Client: A phenylalanine sits along one helix of my target, a Crp/Fnr family transcriptional regulator from Bacteroidota, and a 78-residue minibinder is modelled against it.

The target sequence is MFNTPELKQDFEKCVQIKKFDEDHIIIEPGQYIKFIPIVKNGCIRVVRQDDDGNEIFLYHIMPGETCALSLTCCSNYRTSEVKTIAEENTQIWAIPVSKYEEWQKFSEWRDFIGLSYQKRFEKLLNVIDDIAFNNLDNRILKYLLHRANATRNDVLHVSHEEIARELNIQRESATRLLKKLKKLGIIETGRNKIKILKKTFEL

The starting design is MHALLRLLQQFQEWFQRALQLAISIARVRSDDDSDDDGVDDDDVRRRRRRKFELLLKEFRRSARELRRELRKHLRRNR

Predicted structure:
Amino acid sequence: MFNTPELKQDFEKCVQIKKFDEDHIIIEPGQYIKFIPIVKNGCIRVVRQDDDGNEIFLYHIMPGETCALSLTCCSNYRTSEVKTIAEENTQIWAIPVSKYEEWQKFSEWRDFIGLSYQKRFEKLLNVIDDIAFNNLDNRILKYLLHRANATRNDVLHVSHEEIARELNIQRESATRLLKKLKKLGIIETGRNKIKILKKTFEL
Amino acid sequence: MHALLRLLQQFQEWFQRALQLAISIARVRSDDDSDDDGVDDDDVRRRRRRKFELLLKEFRRSARELRRELRKHLRRNR
Repeated sequence: MFNTPELKQDFEKCVQIKKFDEDHIIIEPGQYIKFIPIVKNGCIRVVRQDDDGNEIFLYHIMPGETCALSLTCCSNYRTSEVKTIAEENTQIWAIPVSKYEEWQKFSEWRDFIGLSYQKRFEKLLNVIDDIAFNNLDNRILKYLLHRANATRNDVLHVSHEEIARELNIQRESATRLLKKLKKLGIIETGRNKIKILKKTFEL
Repeated sequence: MHALLRLLQQFQEWFQRALQLAISIARVRSDDDSDDDGVDDDDVRRRRRRKFELLLKEFRRSARELRRELRKHLRRNR
């Protein structure tokens, strides 16, 4: 994971490998984070939750990456504003939270932190643009495609309520739009299951 | 050294503000999709769209500024 000798040695000394089944919550919103996760295998879904409990899907964390937003909570000793969820069976390197500040003396660690924010920057701009500019039809389809692509699986185990919550839209709107996508032959639906039939479609 | 930590804190604060505004914009658009029978409906819709476009413009400007500051910091720590 790291090449600086002292950093590498301390990482190997303190790191724990943790395993999570699909849909397990790794970092809970409103609590102090217990560890800094770096994805070893699988992927993590990141959802922002505000003080009122409203949610919005942000992006996935892939192998070798960490959650940039939760790192800020470590530096400020604040509760997490994001929920992180195992999108599939996932293994992480769990680093003690105290190492966030302790390792700031290493340039490799500071670069890793900075690069983590830089890698997320375009995705965060896309989230803002998507919410502000896209119609709901495109937002829901993009959401389904993001989750399918992250797991390389066209079958999603998701409810209409979960989709509405993570897009921050009314459940009735999510249901109406999913029915529209089904009628157009873009998706197939079952009990808490959505299969993507077409990955592209005409606007 | 500590400059990176301050930049990361500032980035997080700006991102939270920008995201909260985007969510607020999305809720206004969701309400507009539901119904359209009101007095001066076209004028209300135009004003809301104009406000929406101004807020989006502010978000993009702020995001570019934060991105520039972060990239500048990464170069200095090479």

Consultant: That phenylalanine is target F121, and the site runs from its helix to neighbouring strands and loops. All structures and binding changes here are computed, not measured.

Client: The first step is D to I at position 32, where the binder's aspartate has no steady target contact. Which binds more strongly, the variant or the start?

Consultant: The variant is predicted to be far stronger and becomes the running best. I32 has no steady contact either, but the pose shifts: binder W14 gains target F121 and L124, and binder F15 gains R120, while some other packing is lost. The benefit seems indirect.

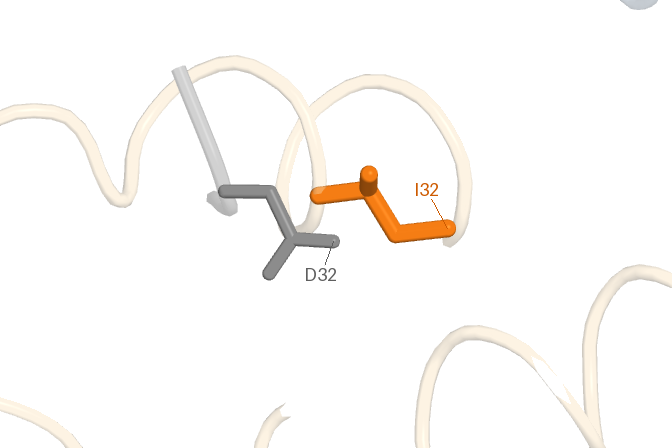
D to I at position 32, with no target residue near enough to draw; close-ups show old side chains gray, new ones orange and target residues blue. Only one of the repeated predictions is pictured each time, with dashes for its possible hydrogen bonds; the discussion ignores those that don't recur across predictions.

Client: Does R to M at position 29 compromise recognition? The arginine hydrogen-bonds to the backbone of target I131, A132 and N134.

Consultant: Yes, predicted recognition suffers badly. Methionine cannot donate those bonds and finds no steady contact to compensate, which may account for part of the drop.

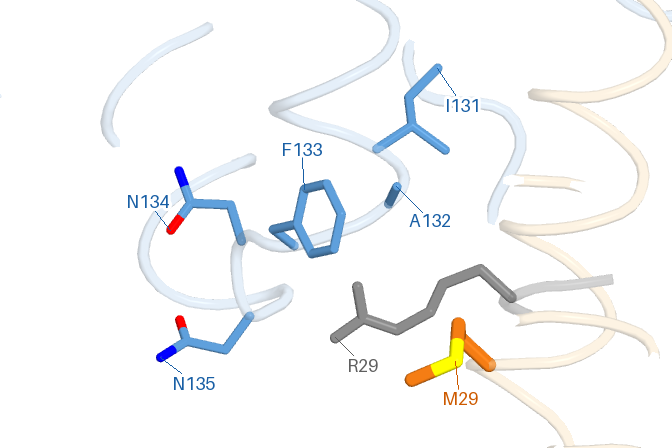
R to M at position 29, beside target I131 through N135.

Client: Suppose someone swapped in Q to D at position 20, where the glutamine only grazes target R48. An upgrade?

Consultant: More of a wash in the prediction, so it is not kept. D20 forms a salt bridge with R48, but the cost of taking water away from both charges may cancel the gain.

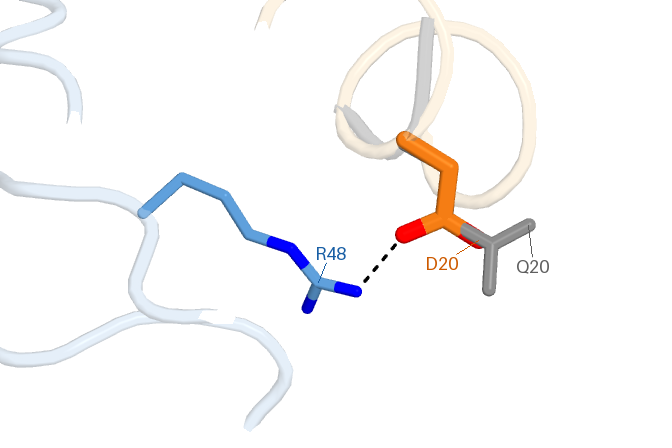
Q to D at position 20, with target R48.

Client: Does D to Y at position 33 improve or worsen binding? This aspartate has no lasting target contact.

Consultant: It is predicted to worsen it. The tyrosine hydrogen-bonds to the backbone of target N134 and rests on L136, so the contacts don't explain the loss.

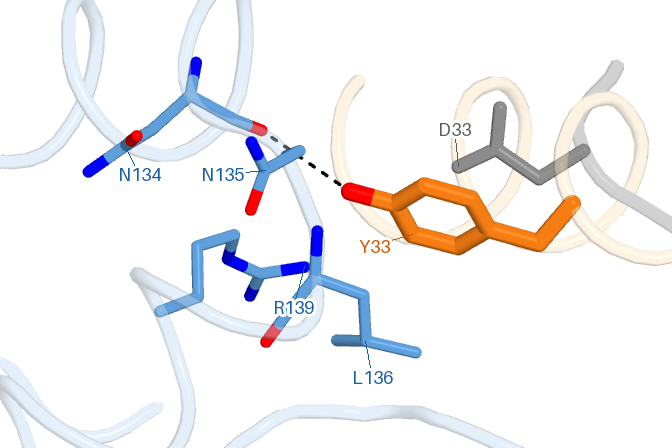
D to Y at position 33, near target N134, N135, L136 and R139.

Client: Binder L19 nestles against target R48, L58, V82 and L124. Is binding better with L to F at position 19?

Consultant: No, it is modelled as worse. The ring keeps R48 and reaches I56, but leaves L58, V82 and L124, and the pose shifts. It is probably too bulky for the leucine's recess.

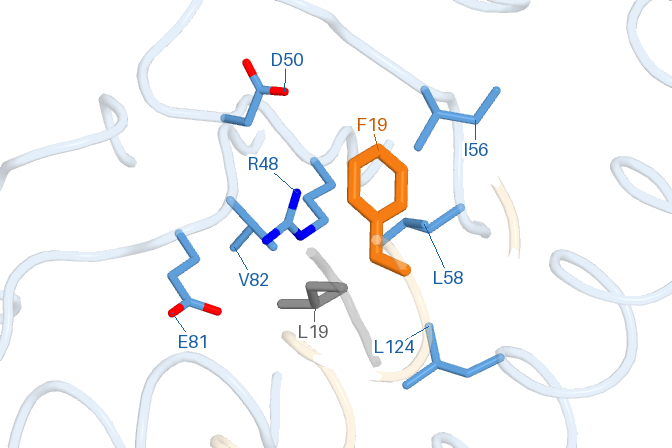
L to F at position 19, among target R48, I56, L58, V82 and L124.

Client: Binder F52 lies against target A132. Does F to A at position 52 retain, exceed or fall short of the running best?

Consultant: Its predicted binding falls short. Alanine loses that contact, and binder I25 comes off target I128. Some nonpolar bulk here may support the surrounding packing.

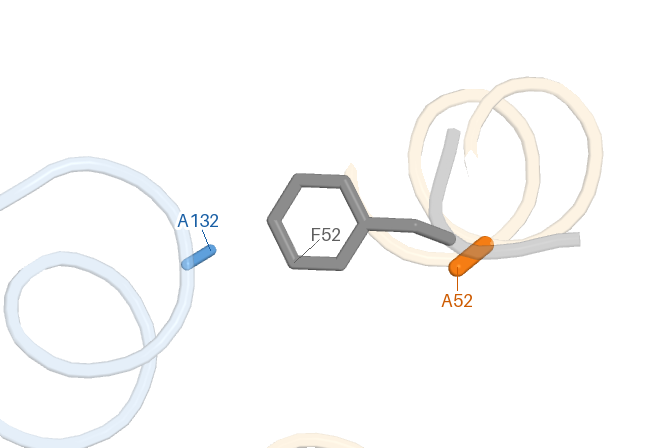
F to A at position 52, with target A132.

Client: Rank F to L at position 59 plus L to I at position 66 against the running best. Binder F59 covers target L125 and I128, and binder L66 meets F121.

Consultant: The running best is expected to bind more strongly. I66 still meets F121, but L59 has no steady contact, and packing by binder W14, F15 and A18 thins. The lost ring is a plausible cause, though neither change is isolated.

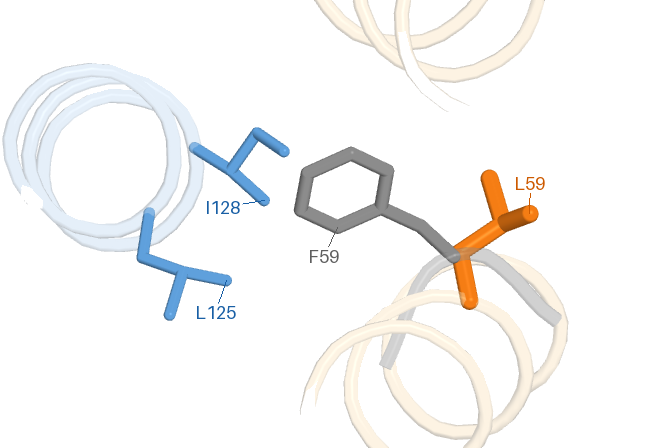
F to L at position 59, with target L125 and I128.

Client: Does R to I at position 29 with F to V at position 52 compromise recognition? The arginine bonds to the target backbone at I131, A132 and N134, and the phenylalanine contacts A132.

Consultant: No, predicted recognition is about the same, and the running best stays. I29 merely brushes I131 and A132, and V52 brushes A132. So losing the arginine's bonds and the ring is not always costly, and the contacts don't show why this pair is tolerated.

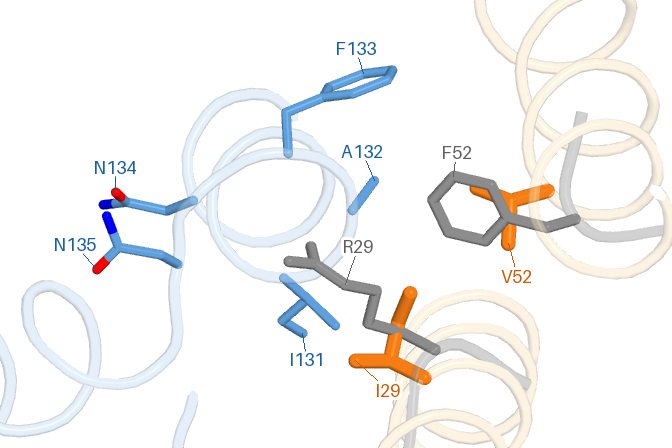
R to I at position 29 and F to V at position 52, near target I131 through N135.

Client: Would F to V at position 11 with S to T at position 30 be an upgrade? Binder F11 sits on target Y117 and F121, and S30 skims N168 and I169.

Consultant: The prediction is a wash, so neither is kept. V11 holds Y117 but gives up F121, while T30 hydrogen-bonds to the backbone of N168. A loss and a gain may be offsetting each other.

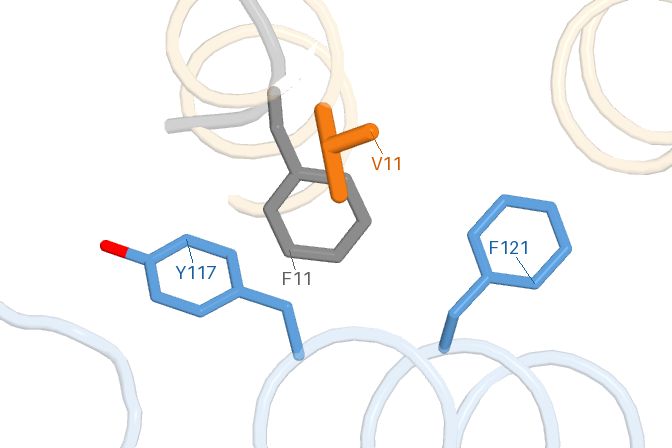
F to V at position 11, with target Y117 and F121.

Client: Does Q to R at position 16 improve or worsen binding? The glutamine hydrogen-bonds to target R78 and leans on both R78 and E81.

Consultant: It improves predicted binding and joins I32 in the running best. R16 lies against E81 and drops the bond to R78. A positive charge beside the glutamate may help, although no salt bridge appears.

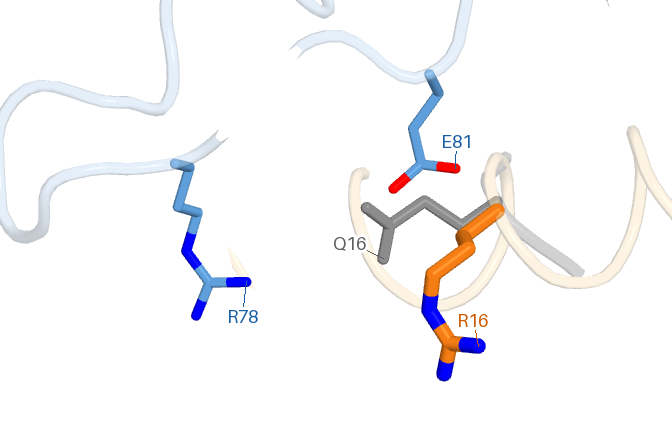
Q to R at position 16, with target R78 and E81.

Client: Is binding better with R to Q at position 29? The arginine now rests on target I131 and bonds to the backbone of I131 and N134.

Consultant: No, it is computed to be worse. The shorter glutamine bonds to the backbone of A132 instead. Arginine's reach may suit this helix end, but the tolerated isoleucine pair shows that hydrogen bonds cannot be the whole explanation.

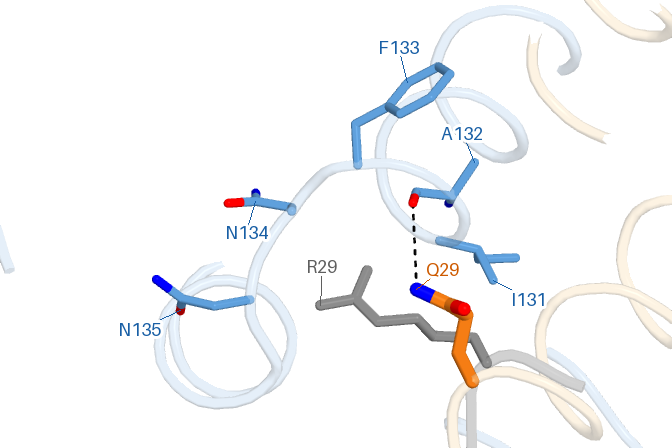
R to Q at position 29, beside target I131 through N135.

Client: Binder I23 fits against target R48, D50, N54 and I56. Does I to F at position 23 retain, exceed or fall short of the running best?

Consultant: It falls far short in the prediction. The ring keeps those neighbours and adds Q49 and E55. Spreading a large hydrophobic group over this mostly polar strand surface may crowd it and shut out water.

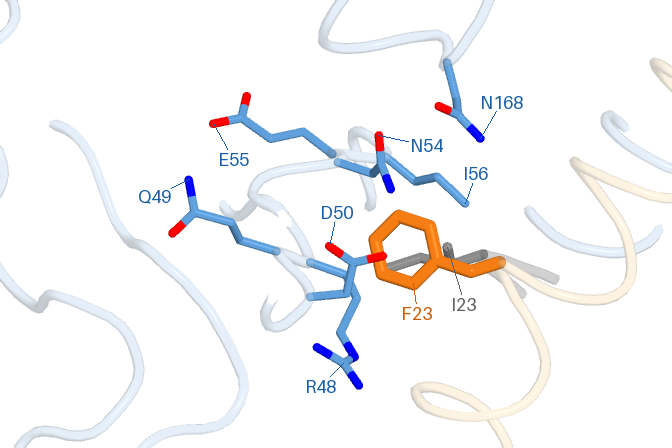
I to F at position 23, over target R48 through D50 and N54 through I56.

Client: Rank A to I at position 22 plus R to H at position 27 against the running best. The alanine hardly reaches target I128 and I131, while the arginine lies on N54 and hydrogen-bonds to it.

Consultant: The variant is predicted to be stronger, and both changes carry forward. I22 nests among target I56, L124, V127 and I128, while H27 preserves the N54 contacts. Filling that hydrophobic hollow is the likely gain, though the pair's effects cannot be separated.

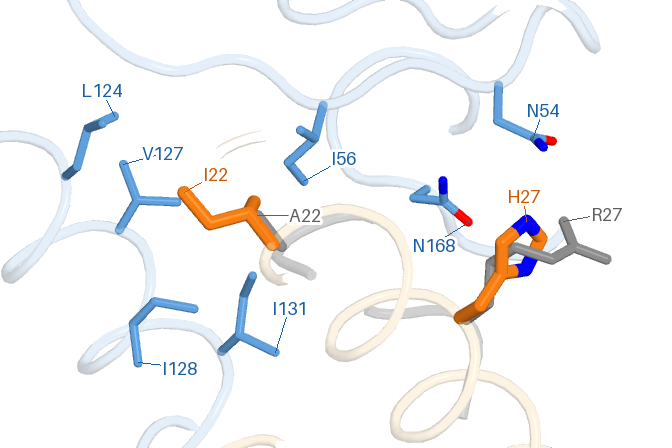
A to I at position 22 and R to H at position 27, with target N54, I56, L124, V127 and I128.

Client: Does I to F at position 23 with A to Q at position 26 compromise recognition? Binder I23 now contacts target R48, D50, N54 and E55, and A26 touches N168.

Consultant: Yes, predicted recognition is compromised. F23 extends to I56 and N168, while Q26 meets I131 and bonds to the backbone of L167 and N168. Binder I22 loses target L124. The ring may again crowd the strands, leaving the glutamine's own effect unknown.

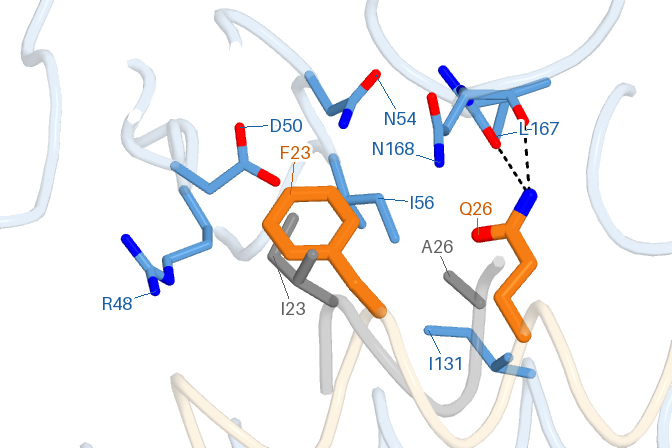
I to F at position 23 and A to Q at position 26, near target R48, N54, I131, L167 and N168.

Client: Would L in the hollow be an upgrade, that is, I to L at position 22? The isoleucine contacts target I56, L124, V127 and I128.

Consultant: No, a predicted downgrade. Leucine keeps the others but misses L124, which binder L19 picks up. The two side chains are equal in size, so isoleucine's branching near the backbone probably fits better.

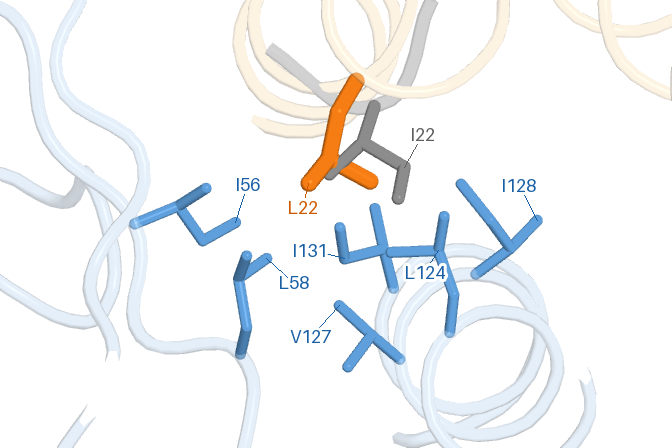
I to L at position 22, among target I56, L124, V127 and I128.

Client: Which design is best overall?

Consultant: The one carrying R16, I22, H27 and I32, which is predicted to bind far better than the start.

Its sequence is MHALLRLLQQFQEWFRRALQLIISIAHVRSDIDSDDDGVDDDDVRRRRRRKFELLLKEFRRSARELRRELRKHLRRNR

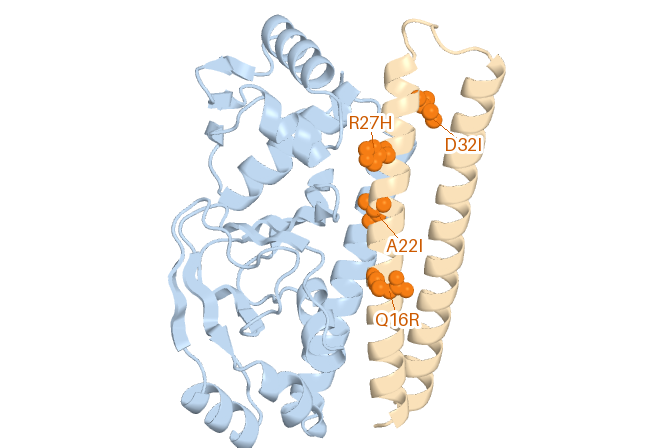
The final complex, with the target pale blue, the binder pale orange and side chains that differ from the start as orange spheres.

Client: So what does this target want from a binder?

Consultant: The predictions favor nonpolar cover along the target helix from Y117 to I128. Binder W14, F15 and F59 supply aromatic rings there, with leucine at position 19 and isoleucine at position 22 bridging to the strands. Position 23 suits a compact isoleucine, and position 52 seems to need more than alanine.

At the edges, they favor binder R16 near target E81, despite the like charge of nearby R78, a hydrogen-bonding residue at position 27 for N54, and R29 over methionine or glutamine. Isoleucine beats aspartate at position 32 without steady contact of its own.

They argue against phenylalanine at positions 19 and 23, tyrosine at 33 and leucine at 22, and against assuming that an added contact or salt bridge will strengthen binding.